The target was a hemerythrin-like domain-containing protein.

Target sequence: MVSGPGLKQVDSHAAIHEAALSEARELNDILTQLLKDEQKEKALEIAYITVEHWETRTLRHAEAEENGLYKDLVEESPELENDVIALTRDHNTMRYFVKKIKETLENEGINDEVLQQFHALVHVDMFHNLEEERILPHH

Starting nanobody, numbered sequentially along the chain: QVQLQESGGGLVQAGGSLRLSCAASGSSIIFKIMGWYRQAPGKQREFVAISFGEATAYAGSVKGRFTISRDNAKNTVYLQMNSLEPEDTAVYYCNVLDRTRDYWGQGTQVTVSA

The two are predicted to dock like this:
Amino acid sequence: MVSGPGLKQVDSHAAIHEAALSEARELNDILTQLLKDEQKEKALEIAYITVEHWETRTLRHAEAEENGLYKDLVEESPELENDVIALTRDHNTMRYFVKKIKETLENEGINDEVLQQFHALVHVDMFHNLEEERILPHH
Amino acid sequence: QVQLQESGGGLVQAGGSLRLSCAASGSSIIFKIMGWYRQAPGKQREFVAISFGEATAYAGSVKGRFTISRDNAKNTVYLQMNSLEPEDTAVYYCNVLDRTRDYWGQGTQVTVSA
Repeated sequence: MVSGPGLKQVDSHAAIHEAALSEARELNDILTQLLKDEQKEKALEIAYITVEHWETRTLRHAEAEENGLYKDLVEESPELENDVIALTRDHNTMRYFVKKIKETLENEGINDEVLQQFHALVHVDMFHNLEEERILPHH
Repeated sequence: QVQLQESGGGLVQAGGSLRLSCAASGSSIIFKIMGWYRQAPGKQREFVAISFGEATAYAGSVKGRFTISRDNAKNTVYLQMNSLEPEDTAVYYCNVLDRTRDYWGQGTQVTVSA
């Protein structure tokens, strides 16, 4: 019977974040191999879809958190205000990287610096998700 | 292993619309990178559109006019082409990228008359 529907509400939130992050890692792995194989035209196509993936899966969700969950969390637990500020800073760091990547792709195309920035996004999001999980209410 | 079958091509007047379909078999398109490419006479095959999950991207020449979409239940990818121009005349190919290996359909001809 231990199927798990409703077993852990926090698990559902974390599963959304992990799925998006896993997809981003797969896209980064594809990009890495395409660049090693000098398939720059295909790599550029994948870079654009990777940017769209960050914007639609992760950053749209981040905006929803800032406008809902984070405000509720501080209202219920004012001692978490500094933690929420730090979590929001992670989102802004990711927004900065996505903006810079888009500018580089438009002006210069795909290169190793863009790939490094995609990897940086994954690392920031990993750290962010761990910290968010630590401070979210348990169920 | 995956097979792709395009359909929906034809002759259309400039300014008109067409909807291309790509039915996949042998493997699910869920979690796969799907795309549309085209090849005009005397030219190399060029990128048109790509889809992964909810994310989409387009070549600059078709952005705003073309829309890639998918129906995972039917294992099918679509290309809605609006405001067609004679320069859009080409054989259109469906593509799936499995890791770094491309698989292609046989193509469908789109001809846009002035």

All structures and binding outcomes here were predicted in silico, not measured.

The first mutant was p.Ser51Arg/p.Asn95Lys/p.Leu97Trp. Basically, it pushed predicted binding far below that of the template (the best design so far, here the starting nanobody). Leu97 in CDR3 had rested against target Ile46, while Ser51 and Asn95 had grazed target Ile49 and Lys42. No reliable pose emerged. Extra bulk or a positive charge beside Lys42 may have been responsible, but the replacements were not tested separately.

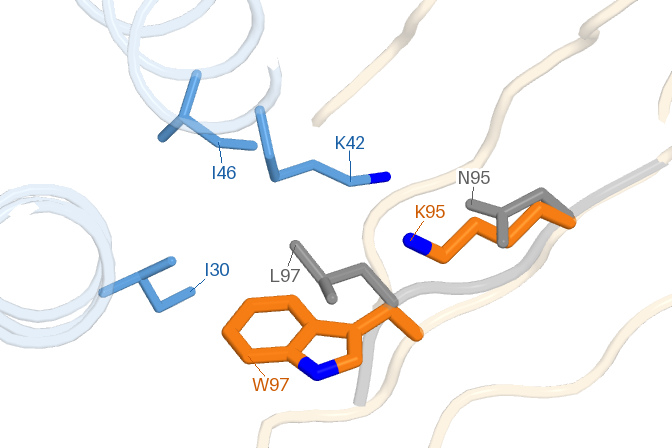
Binder p.Leu97Trp/p.Asn95Lys laid onto the earlier pose near target Ile30, Lys42 and Ile46, with old side chains gray, new ones orange and target residues blue. The close-ups each come from a single predicted structure, whose polar contacts are dashed; the description keeps to bonds found in a majority of the models.

The mutant p.Ile30Asp/p.Tyr58Leu/p.Arg99Gly probably made no real difference to predicted binding. Binder positions 30 and 58 had no lasting target contact before or after, and position 99 only skimmed target Ile30 either way. Binder Phe52 picked up target His53, but the template stayed.

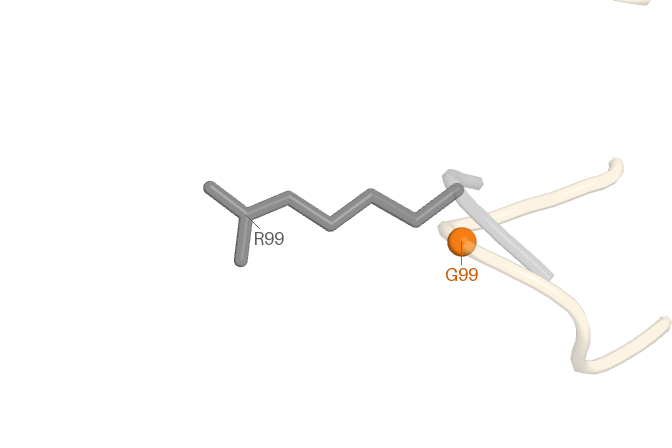
Binder p.Arg99Gly, with no target residue close enough to draw.

Carrying p.Ile50Met, the binder was essentially unchanged in predicted binding. This CDR2 isoleucine had leaned on target Ile49, and the longer, flexible methionine also reached Glu45 and Ile46. Touching more residues brought no clear benefit, so Ile50 remained.

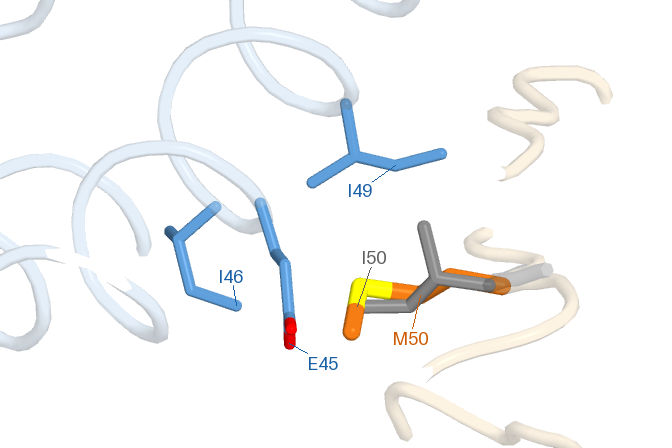
Binder p.Ile50Met beside target Glu45, Ile46 and Ile49.

Under the p.Ala55Met variant, interaction with the target was predicted to be strongly disfavoured. The methyl group of Ala55 in CDR2 had nestled among target Ile49, Glu52 and His53, and with methionine the model could not place the binder with confidence. I would infer that this spot had little room for a long side chain.

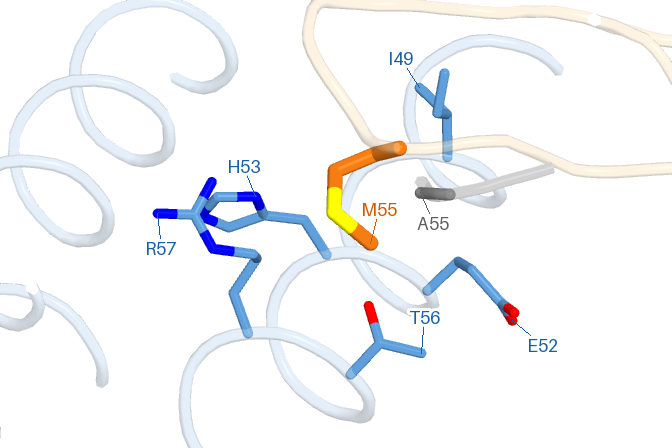
Binder p.Ala55Met with target Ile49, Glu52, His53, Thr56 and Arg57.

If I had to sum up the prediction for p.Thr56Ala in a word, it'd be better. Both threonine and alanine at this CDR2 position only brushed target Ile49 and Glu52, so contacts did not explain the gain. Losing the branched side chain may have eased the loop's fit. This mutant became the template.

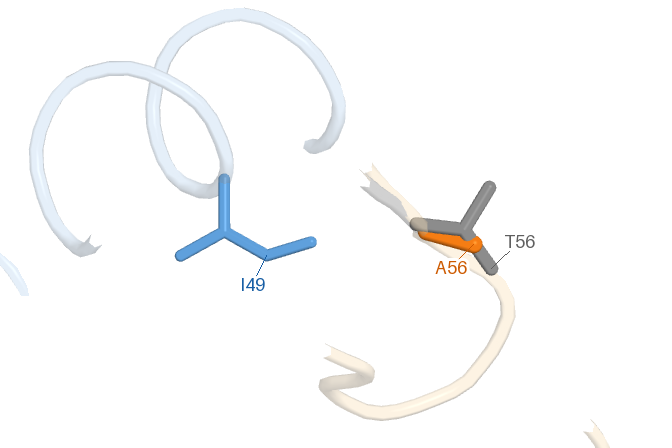
Binder p.Thr56Ala near target Ile49.

Basically, p.Ala57Thr/p.Leu97Val/p.Asp102Gly pushed modelled binding sharply downward. In the template, Ala57 had sat against target Tyr48, Leu97 against Lys42 and Ile46, and Asp102 had formed a salt bridge with Lys42. The mutant had no dependable pose. Glycine cannot form that bridge and valine has less reach than leucine, though neither could be singled out.

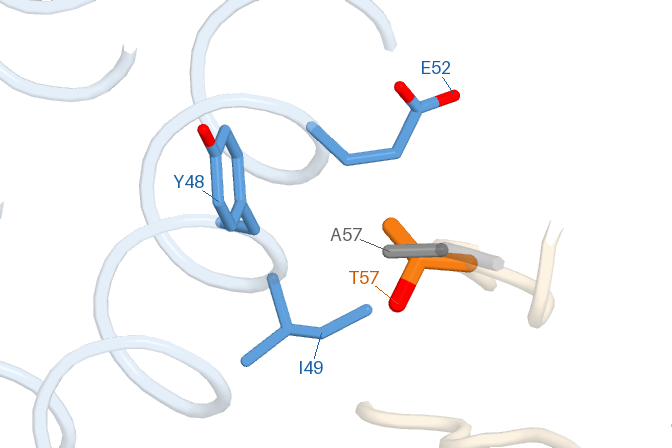
Binder p.Ala57Thr beside target Tyr48, Ile49 and Glu52.

The combination p.Ile33Leu/p.Ile50Tyr/p.Thr100Trp probably impaired binding severely, going by the prediction. Ile33 had contacted target Ile46, Ile50 had met Glu45 and Ile49, and Thr100 had lain against Gln33 and Leu34. Afterwards the binder's placement was uncertain. Two large aromatics could have crowded the target's helices, or the change of shape at position 33 could have mattered.

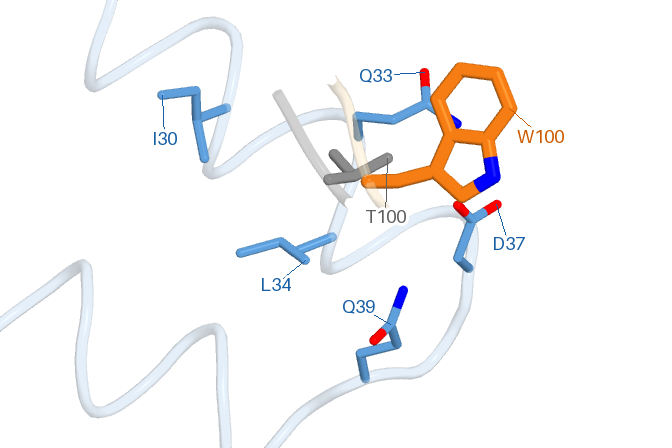
Binder p.Thr100Trp with target Ile30, Gln33, Leu34, Asp37 and Gln39.

Carrying p.Ile33Val, the binder was greatly impaired in predicted binding relative to the template. Valine at this CDR1 position still met target Ile46, and binder Phe52 even gained target Glu26, so no lost contact accounted for the drop. With one carbon fewer, valine may have filled the hydrophobic space less snugly.

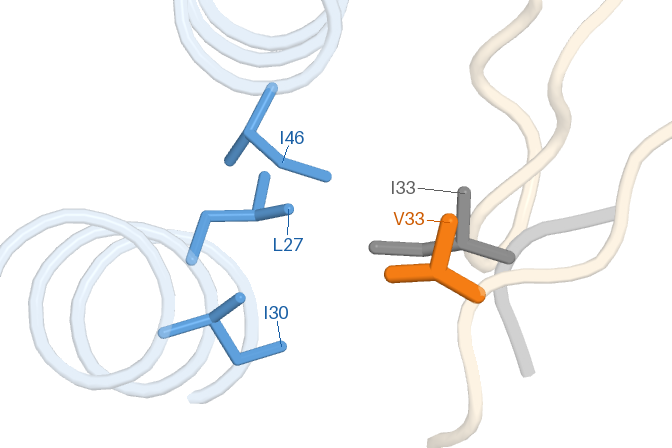
Binder p.Ile33Val among target Leu27, Ile30 and Ile46.

Under the p.Ala57Val variant, the modelled interaction was more or less unaffected. Alanine in CDR2 had touched target Tyr48, and valine added Ile49 and Glu52. There was apparently room for a small branched side chain, but no clear reward, and the template kept alanine.

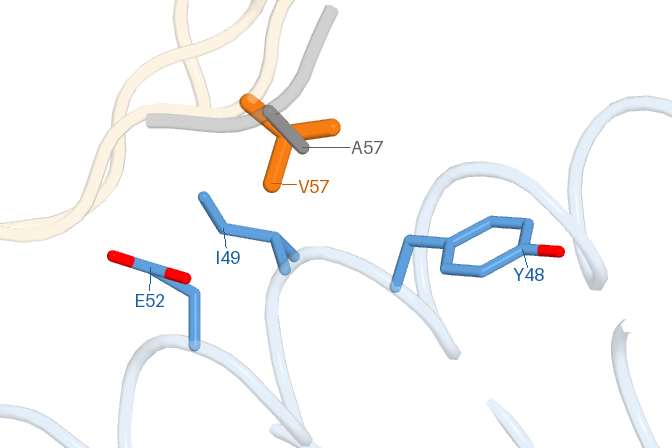
Binder p.Ala57Val beside target Tyr48, Ile49 and Glu52.

In a word, the forecast for p.Ile30Leu was neutral. Neither side chain at this CDR1 position held a steady contact with the target, which fitted the earlier tolerance of aspartate there. The replacement was not kept.

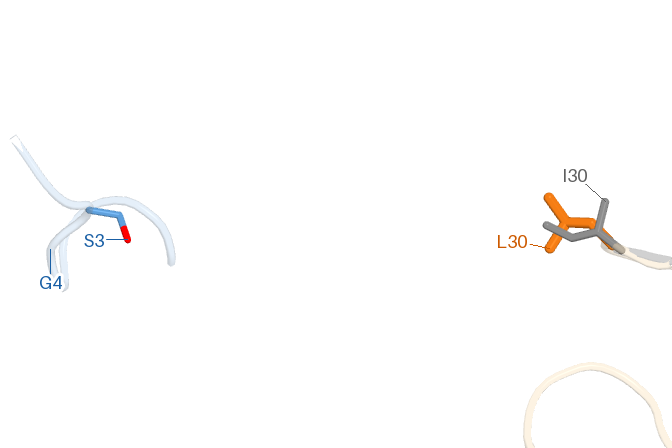
Binder p.Ile30Leu with target Ser3 and Gly4.

Basically, p.Leu97Gly/p.Arg99Gly/p.Asp102Glu sent predicted binding a long way down. Leu97 had covered target Lys42 and Ile46, Arg99 had grazed Glu26 and Ile30, and Asp102 had paired with Lys42. No convincing pose remained. Since Gly99 had been tolerated in an earlier mutant, I would suspect the loss of the leucine side chain, the longer acid at 102, or a CDR3 loosened by two glycines.

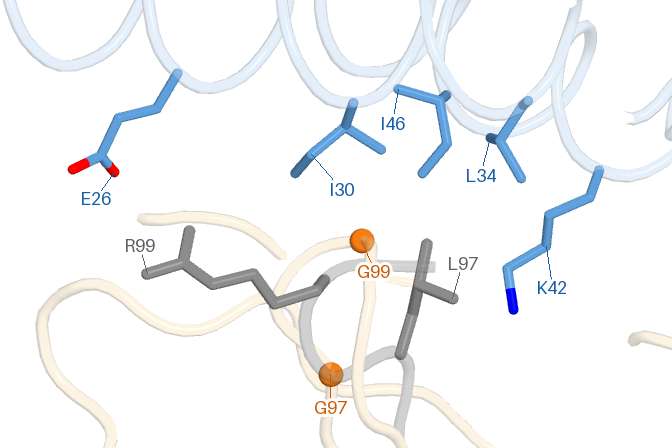
Binder p.Leu97Gly/p.Arg99Gly with target Glu26, Ile30, Leu34, Lys42 and Ile46.

The replacement p.Phe31Gly probably improved binding, according to the model. Phenylalanine in CDR1 had made no stable target contact, and glycine only just reached target Glu26. That hardly explained the gain, although shedding the ring or freeing the backbone might have let the loop settle. This became the new template.

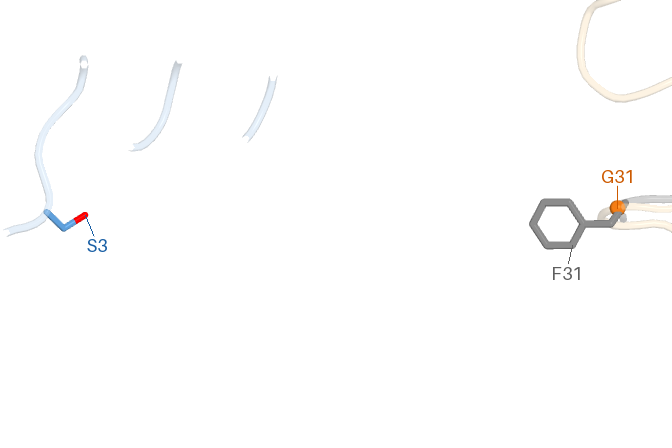
Binder p.Phe31Gly with target Ser3.

Carrying p.Ala57Gly, the binder was expected to bind far more weakly than the template. Alanine by now rested on both target Tyr48 and Ile49, whereas glycine lost Tyr48 and kept only a faint touch on Ile49. Given that valine had been tolerated, this site seemed to need at least a methyl group, for nonpolar contact or to steady the backbone.

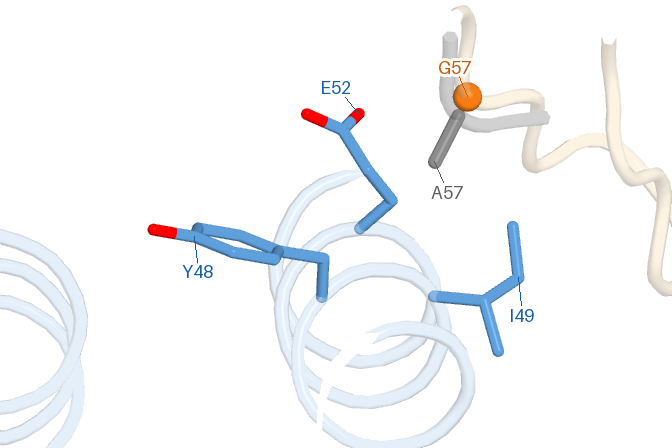
Binder p.Ala57Gly beside target Tyr48, Ile49 and Glu52.

Under the p.Ser51Thr/p.Gly53Val/p.Ala57Val variant, interaction was predicted to be favoured. Position 51 still only brushed target Ile49, and position 57 still lay on Tyr48 and Ile49. Gly53 had lacked a steady partner, but valine met target Glu23 and Arg57, plausibly along the nonpolar stretches of their side chains. That made Val53 a tempting explanation, but it was never tested alone. All three CDR2 replacements entered the template.

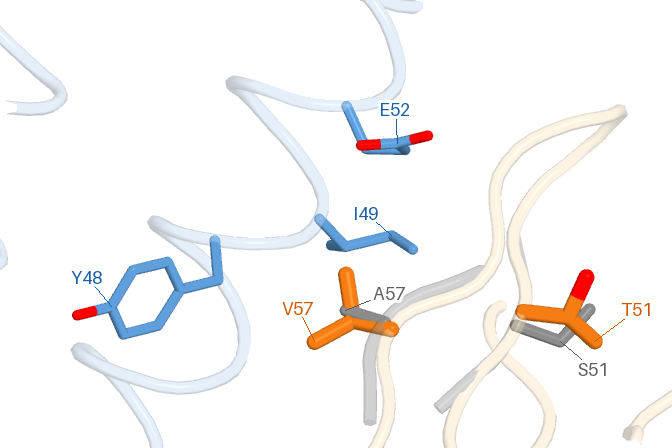
Binder p.Ala57Val/p.Ser51Thr beside target Tyr48, Ile49 and Glu52.

Summed up briefly, the prediction for p.Phe52Met was much worse. The CDR2 ring had spanned target Glu23, Leu27, Ile49 and His53, while methionine contacted Glu26, Leu27 and Ile30 in a shifted pose. Binder Ile33 traded target Leu27 and Ile46 for Ile30, and binder Tyr37 lost its hydrogen bond to Lys42. New contacts from binder Phe47 to target Ile49, and a backbone hydrogen bond between binder Glu54 and target Glu26, did not compensate. The rigid ring had presumably helped hold the binder in register.

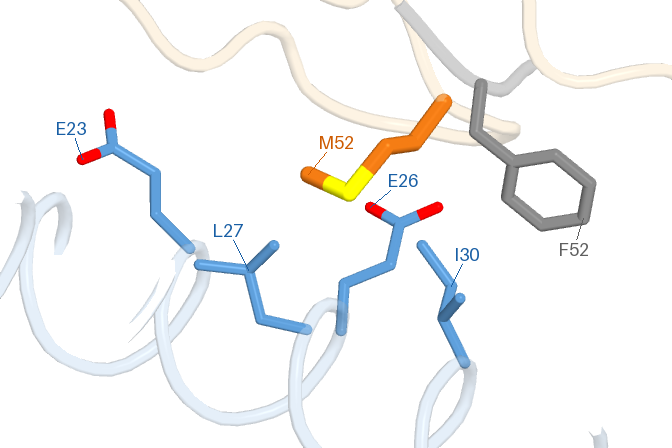
Binder p.Phe52Met, with the old binder laid onto the new pose, near target Glu23, Glu26, Leu27 and Ile30.

Basically, p.Ile33Val/p.Thr51Gly/p.Ala56Asp drove expected binding steeply downward. Ile33 had bridged target Leu27 and Ile46, Thr51 had skimmed Ile49, and Ala56 had skimmed Ile49 and Glu52. The model found no trustworthy arrangement for the mutant. Val33 had already been damaging alone, and an aspartate near target Glu52 may have added charge repulsion.

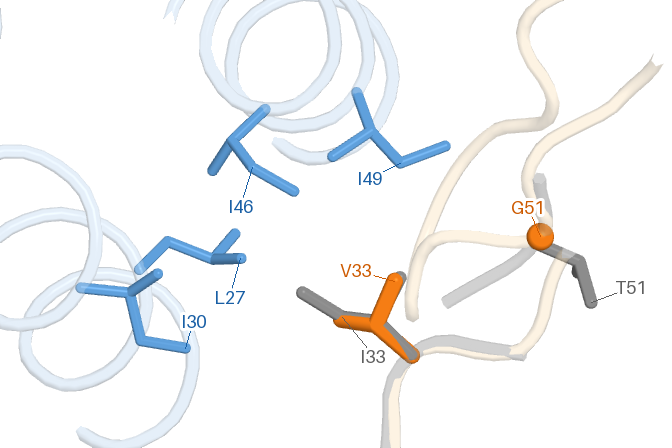
Binder p.Ile33Val/p.Thr51Gly laid onto the earlier pose near target Leu27, Ile30, Ile46 and Ile49.

The best design overall was therefore the template carrying p.Phe31Gly/p.Ser51Thr/p.Gly53Val/p.Thr56Ala/p.Ala57Val. It had a confidently modelled interface and was predicted to bind far better than the starting nanobody.

Final sequence: QVQLQESGGGLVQAGGSLRLSCAASGSSIIGKIMGWYRQAPGKQREFVAITFVEAAVYAGSVKGRFTISRDNAKNTVYLQMNSLEPEDTAVYYCNVLDRTRDYWGQGTQVTVSA

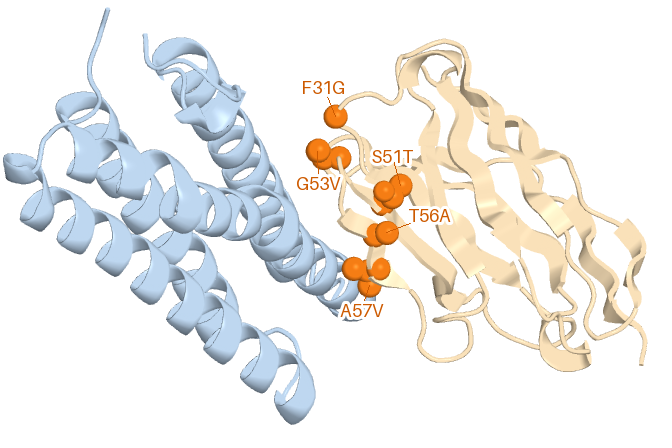
The final complex, with the target pale blue, the binder pale orange and side chains that differ from the start as orange spheres.

Taken together, the predictions favoured closely fitted hydrophobic side chains against the target's helical patch of Leu27, Ile46, Tyr48 and Ile49. The clearest preferences in the binder were isoleucine at 33, the aromatic ring at 52, a small residue at 55, and alanine or valine at 57. Position 50 accepted isoleucine or methionine. The gains came with glycine at 31, alanine at 56, and the CDR2 trio that put Val53 against target Glu23 and Arg57.

The favoured design also surrounded target Lys42 with a salt bridge from Asp102, hydrogen bonds from Tyr37 and Asn95, and nonpolar contact from Leu97, which also met Ile46. Framework Tyr37 and Phe47 lay against target Glu45, with Tyr37 hydrogen bonding to it as well, and Thr100 touched target Gln33. These roles rested on the modelled structure, since none of those binder residues was replaced alone.

The predictions argued against trimming binder Ile33, swapping the Phe52 ring for methionine, putting a long side chain at 55 or stripping 57 to glycine. Less conclusively, they also disfavoured combinations that brought in bulky aromatics at 50, 97 or 100 or disturbed the residues around target Lys42.